Scientist: The target is subunit IIB of a Bacillota PTS mannose/fructose/sorbose transporter: MIKLLRIDDRLIHGQVAMAWTKSVSADYIIVVDDASANDKMKQMILSLAKPVSTGLDIITSADFLSTFEKRKNQNLMIVTSSPKSAFEIVNAIPGEVDSINIGGLRYAEGKEKVNEYVAITSEDKNYLAKLKESGFKLIMQATPTGKAKIY

The starting design is a 93-residue minibinder: SFARQVRALIAILKTLLARKIRNRGQGDDDDEDLAGEIDDEYPRRIYRRYKHFPKGSMTEKELKRMIKNLKVLLKEVARDEREWRRKHGHHHQ

Predicted structure:
Amino acid sequence: MIKLLRIDDRLIHGQVAMAWTKSVSADYIIVVDDASANDKMKQMILSLAKPVSTGLDIITSADFLSTFEKRKNQNLMIVTSSPKSAFEIVNAIPGEVDSINIGGLRYAEGKEKVNEYVAITSEDKNYLAKLKESGFKLIMQATPTGKAKIY
Amino acid sequence: SFARQVRALIAILKTLLARKIRNRGQGDDDDEDLAGEIDDEYPRRIYRRYKHFPKGSMTEKELKRMIKNLKVLLKEVARDEREWRRKHGHHHQ
């Protein structure tokens, strides 16, 4: 059962990962990120950042469907780094997700600021628009106790 | 804190690098448990959380690069933790 689909360009980090895992009662995390799936250092950092008792898969987008089928009976938190990747995830598993958490997209020059924790490129904006038009509820919320706002 | 965990990982990798330097030109025993060579308790505890720590698959060059990159990450994490405390420290009752 998918308890949370979160877009966060830092993936899982510090107190935020602990807080969300507890808040949604997740016992397994799937990180969908091609760069991390191919980088030993990123994998060690992500393994360090997760709650101790929580399972973790760090995978490419290509491996998502097979990984989901293997883990779908667990309480899943799915984390990915971009709106494009989130779009690909929900299209691979139609009917499994109705809302998407926009947790963090860091500011950089040329991005449009949406709020304190979310800045987007034109590509991000296009994929978020596609998700919204497809009926997904897009919830900007950095922490479980923080203010939630619909995108 | 995550910064403390990142510092612990740096210490673990420095221990492995020191082992590889000592073992240059000798038989390779990189698969031996590293815990006994880690001086401090907290890094040793963090090491034991990694059941699949890739001791034998990293070269000296890779280890040096990873330590360098983790030091950069540590600076970013420490900055983020200070920023978080500053924002939430002023909103506490």

How does it sit?

Colleague: Its three helices gather around a hydrophobic target helix bearing M41, M44, I45 and L48. Binder D80 and K87 add salt bridges to target R10 and E116. All the structures and effects we discuss are computed predictions, plausible but unconfirmed by measurement.

Scientist: Binder M66 rests against target M41 and M44. Briefly, what should M66R do to binding?

Colleague: It is expected to have little effect. Arginine keeps M41 and pairs with target D39, but leaves M44, perhaps an even trade. The start remains our working design.

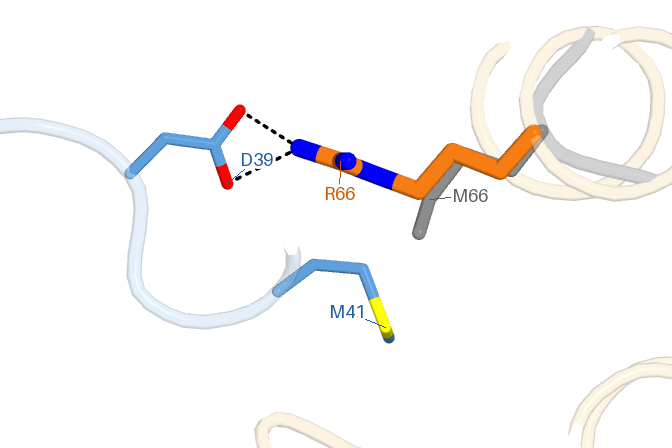
M66R beside target D39 and M41, with the old side chain gray, the new one orange and target residues blue. Each close-up shows one of several predicted models, with close polar atoms joined by dashes; the discussion ignores those that don't recur across predictions.

Scientist: Could M66E+D80F, replacing that methionine and the partner of target R10, weaken the interaction?

Colleague: Unlikely; predicted binding stays similar. F80 lies against target R10, H13 and Y117, which may offset losing the salt bridge and placing E66 near the like-charged target D39.

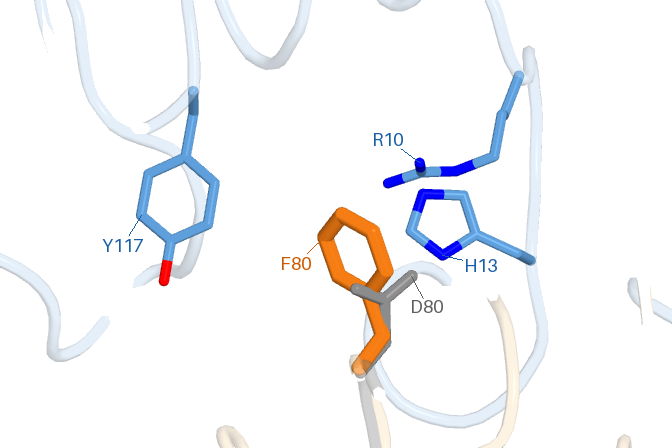
D80F with target R10, H13 and Y117.

Scientist: Binder Q5 leans on target L48, which binder V6 only grazes. How do you rate Q5M+V6W?

Colleague: Harmful, most likely. The mutant has no reliable predicted placement, so contacts cannot tell us why.

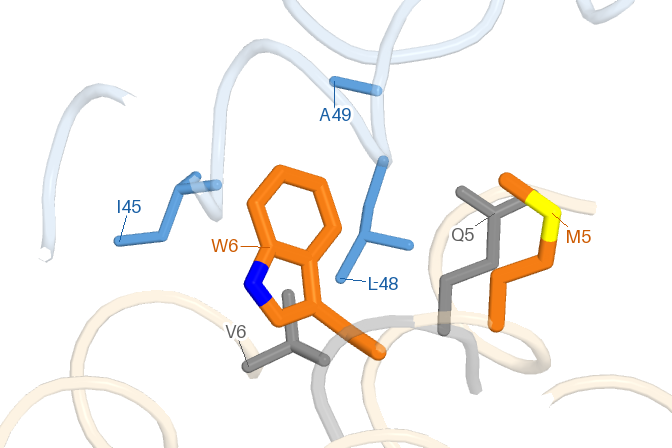
Q5M+V6W near target I45, L48 and A49.

Scientist: Would Q5K+M66H, changing contacts with target L48, M41 and M44, mature affinity?

Colleague: Yes, predicted affinity rises greatly, and this becomes the working design. K5 hydrogen-bonds to the L48 backbone, H66 keeps M41, and binder L9 and L13 reach M44 and M41, respectively. The new bond and packing may both help, but neither substitution can be credited alone.

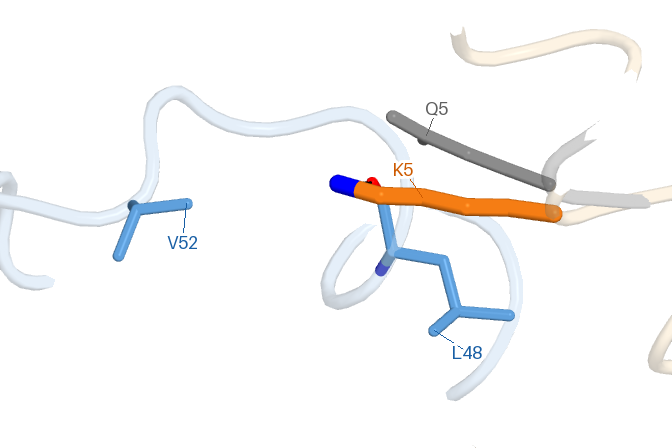
Q5K with target L48 and V52.

Scientist: Binder loop residue G36 has no lasting contact, while W84 covers target Q15, V16, A19 and T143. Is G36D+W84F stronger, weaker or unchanged?

Colleague: Weaker, by prediction. Phenylalanine touches the same residues and D36 stays clear, so contacts leave this unexplained. The smaller ring may cover less surface, or the loop may need glycine's flexibility.

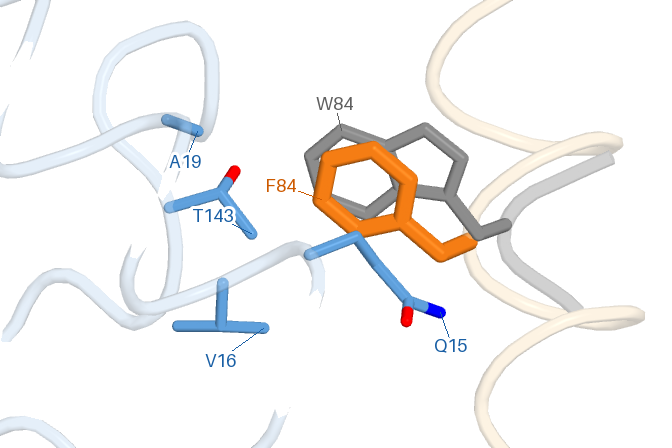
W84F against target Q15, V16, A19 and T143.

Scientist: K5Q+W84Q replaces that tryptophan and the lysine bonded to target L48. Does the binder hold on differently?

Colleague: Yes, it is predicted to lose much of its hold, and no dependable pose emerges. Glutamine probably cannot replace the broad aromatic face, though reverting K5 may also contribute.

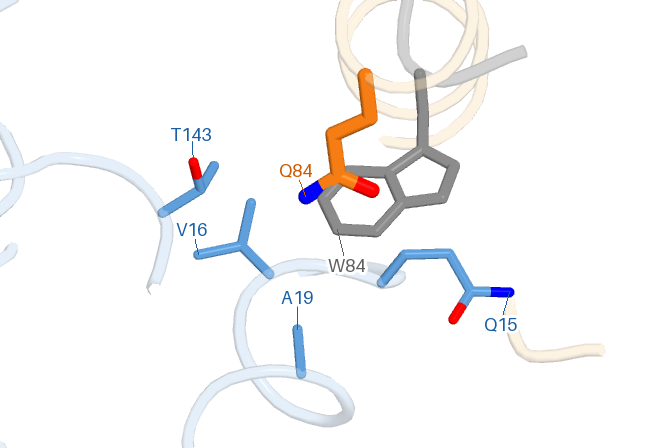
W84Q with target Q15, V16, A19 and T143.

Scientist: Binder F2 nestles against target G14, L48 and A49, and binder E76 pairs with target R106. What do you expect from F2M+E76R?

Colleague: Sharply diminished binding is expected. M2 misses G14, the salt bridge disappears, and binder W84 loses most of its packing. Arginine may be repelled by R106, compounding the loss of the ring.

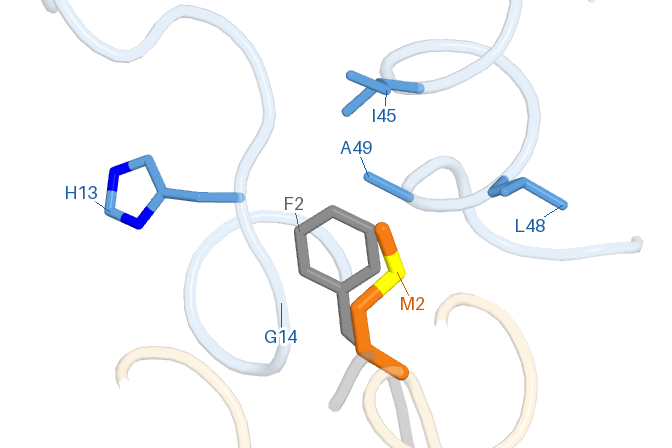
F2M among target G14, I45, L48 and A49.

Scientist: Could F2W+D80G, altering the same phenylalanine and the aspartate paired with target R10, weaken binding?

Colleague: Yes, the prediction is far weaker. W2 keeps the old contacts and adds target I45, but G80 loses the salt bridge. Glycine may also destabilize the binder's third helix.

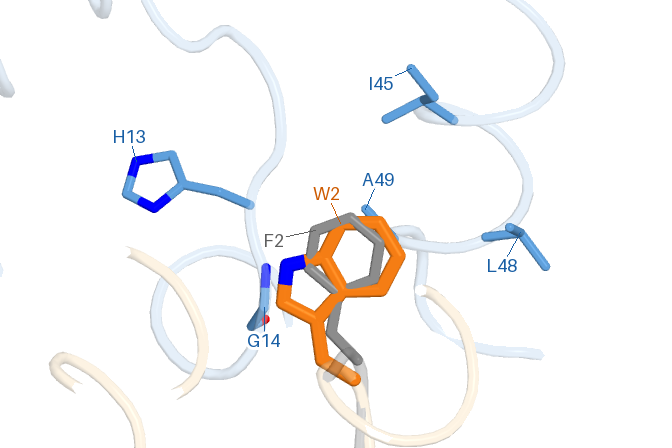
F2W among target G14, I45, L48 and A49.

Scientist: Binder E76 bridges to target R106, while E81 just brushes target Q15. Your rating for E76T+E81A?

Colleague: Probably harmful. T76 only skims target R10, and A81 has no steady partner. Losing the charge pair is a plausible cause.

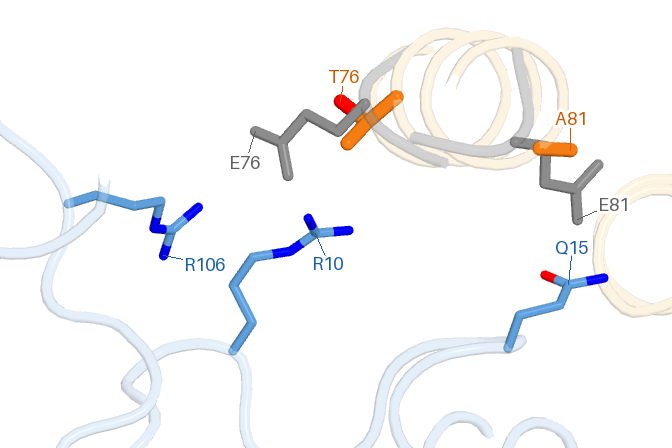
E76T+E81A near target R10, Q15 and R106.

Scientist: Binder L73 touches target I45. Is F2W+L73M, which also changes the ring beside target G14, affinity-maturing?

Colleague: No, modelled affinity erodes badly. Both new side chains touch I45, while binder L9 loses target M44. Both F2W mutants fare poorly, hinting that tryptophan fits awkwardly, though neither isolates it.

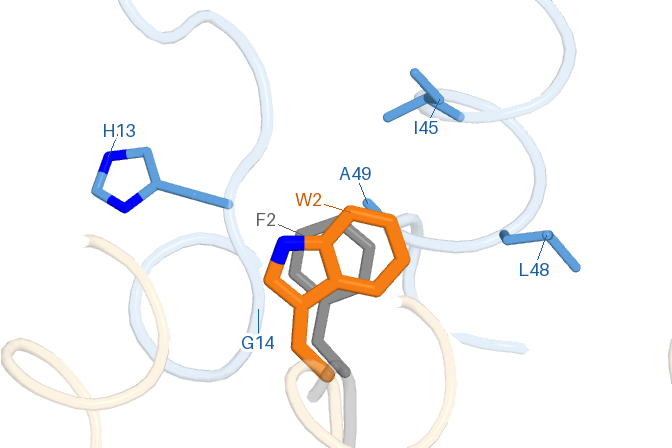
F2W beside target H13, G14, I45, L48 and A49.

Scientist: Binder L13 meets target M41. Where does L13A fall: stronger, weaker or unchanged?

Colleague: It is a weaker binder, as computed. Alanine no longer reaches M41. Binder Y50 and F53 pick up target L48 and M41, respectively, but apparently cannot replace leucine's packing.

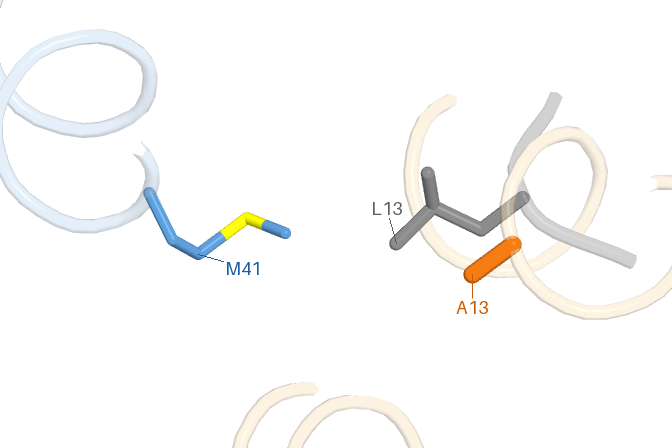
L13A beside target M41.

Scientist: Binder H66 also meets M41, and F2 spans target G14, L48 and A49. Does F2V+H66W change the grip?

Colleague: Yes, the predicted grip is far looser. W66 keeps M41, but V2 retains only A49. Valine may be too short for that site, although the bulk of W66 could matter too.

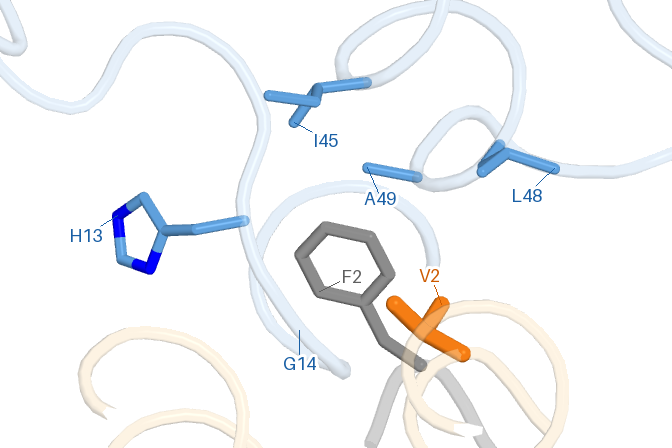
F2V among target G14, I45, L48 and A49.

Scientist: Binder loop residue M58 grazes target M41, and W84 covers the patch around target V16. What is the expected effect of M58V+W84H?

Colleague: Binding should fall steeply. V58 makes no steady contact, and H84 merely brushes target Q15. The smaller, more polar ring probably leaves that patch uncovered.

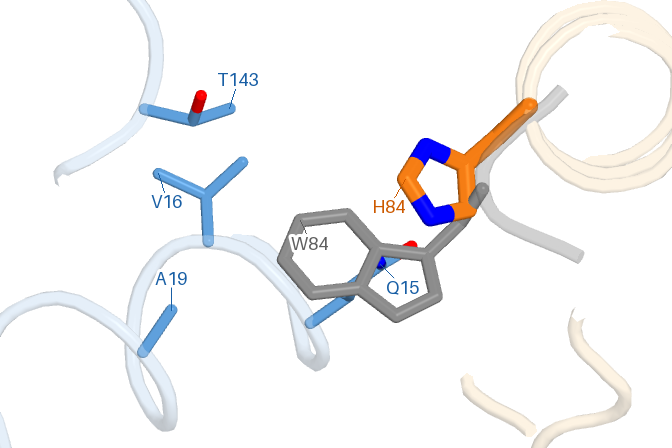
W84H with target Q15, V16, A19 and T143.

Scientist: Binder V6 now has no stable contact, and Y50 rests on target M44. Could V6L+Y50L weaken the interaction?

Colleague: Unlikely; it is predicted to strengthen it, and both substitutions join the working design. L50 spans target M44 and L48, perhaps fitting those nonpolar side chains better. L6 stays off the target but might stabilize its own helix. The gain comes despite losing binder K5's hydrogen bond and E76's salt bridge.

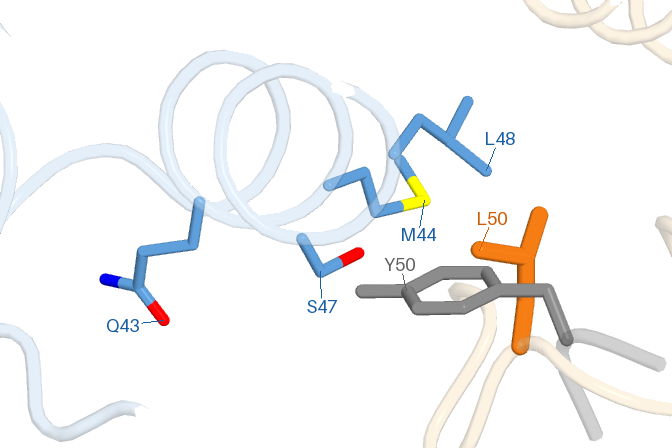
Y50L with target Q43, M44, S47 and L48.

Scientist: P54, in the binder's second helix, also touches target M44. How does P54L rate?

Colleague: Beneficial, most likely, so it is carried forward. L54 keeps M44, binder I46 and F53 gain target L48 and Q43, and binder R49 hydrogen-bonds to the backbone of target S47. Removing proline may let this helix settle closer along the target.

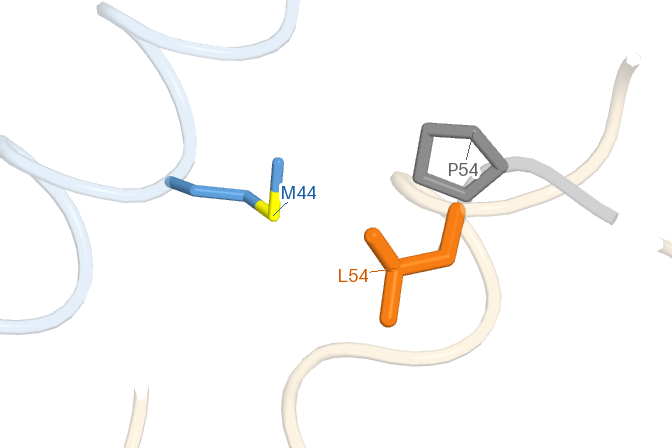
P54L against target M44.

Scientist: Binder K5 lies on target L48, and L70 on target M41 and I45. Would K5E+L70M improve affinity?

Colleague: No, predicted affinity declines. Both keep their partners, but binder F2 loses target G14 and binder I46 loses L48. Either the charge reversal or methionine's different shape may shift the fit.

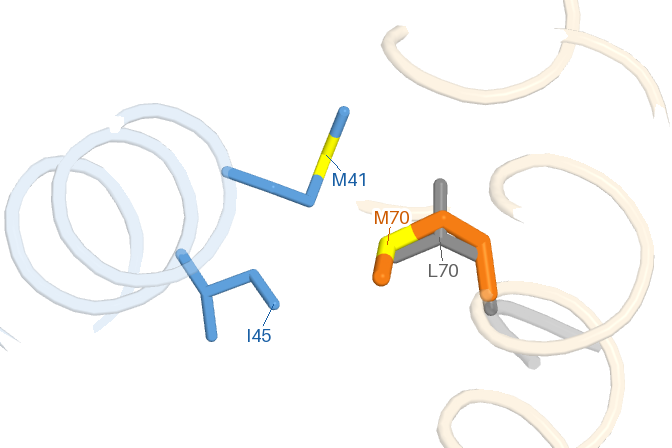
L70M with target M41 and I45.

Scientist: How would you classify L70K alone, at that same contact with target M41 and I45?

Colleague: As a much weaker binder in the prediction. Lysine still reaches both, but the same F2 and I46 contacts vanish. Burying a charge against hydrophobic residues is probably costly.

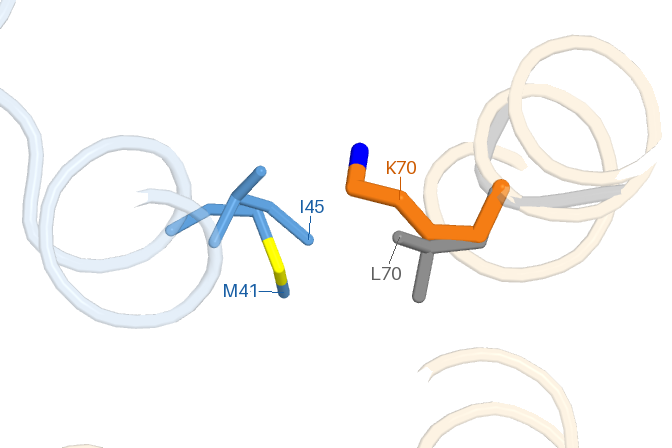
L70K with target M41 and I45.

Scientist: Binder K5 touches target L48, while K87 now lacks a steady partner. Does K5A+K87G hold on any differently?

Colleague: Not really; the modelled hold is about the same, so the working design stays. A5 still meets L48, suggesting that neither lysine is essential in this setting.

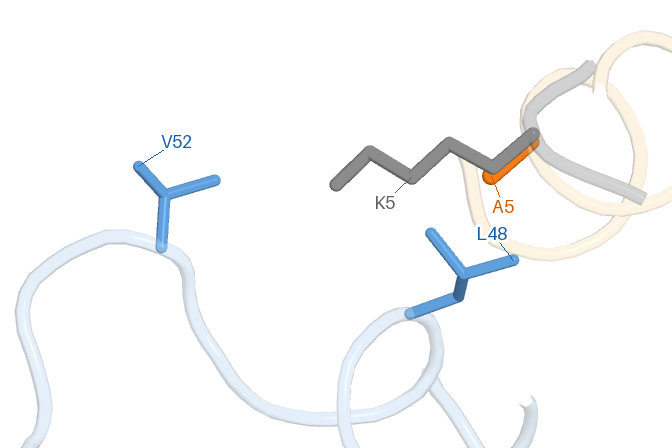
K5A near target L48 and V52.

Scientist: Which design comes out best overall?

Colleague: The one carrying Q5K+V6L+Y50L+P54L+M66H, with a confidently modelled interface and far better predicted binding than the start: SFARKLRALIAILKTLLARKIRNRGQGDDDDEDLAGEIDDEYPRRIYRRLKHFLKGSMTEKELKRHIKNLKVLLKEVARDEREWRRKHGHHHQ

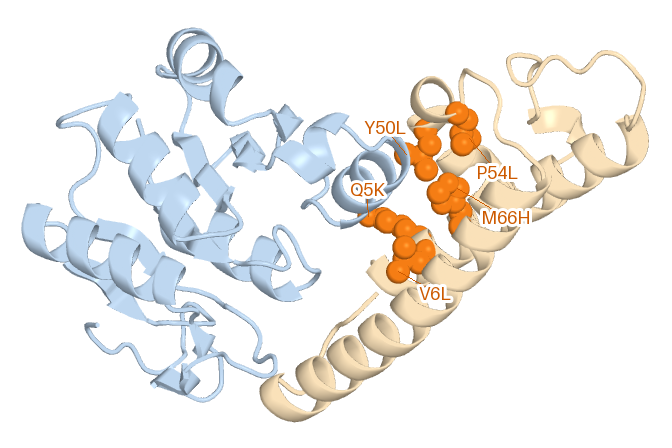
The final complex, with the target pale blue, the binder pale orange and side chains that differ from the start as orange spheres.

Scientist: So what does this target want from a binder?

Colleague: The predictions favor hydrophobic cover over target M41, M44, I45 and L48, supplied largely by binder leucines at 9, 50, 54, 70 and 73. Leucine also beats alanine at 13. They favor two aromatic anchors: F2 beside target G14 and A49, and W84 over target Q15, V16 and A19. Binder D80 pairs with target R10, though phenylalanine there is tolerated alongside M66E, and positions 5 and 66 accept several side chains.

They argue against a positive charge at binder position 70 and proline at 54. They also disfavor replacing F2 or shrinking W84, although that evidence comes entirely from paired substitutions.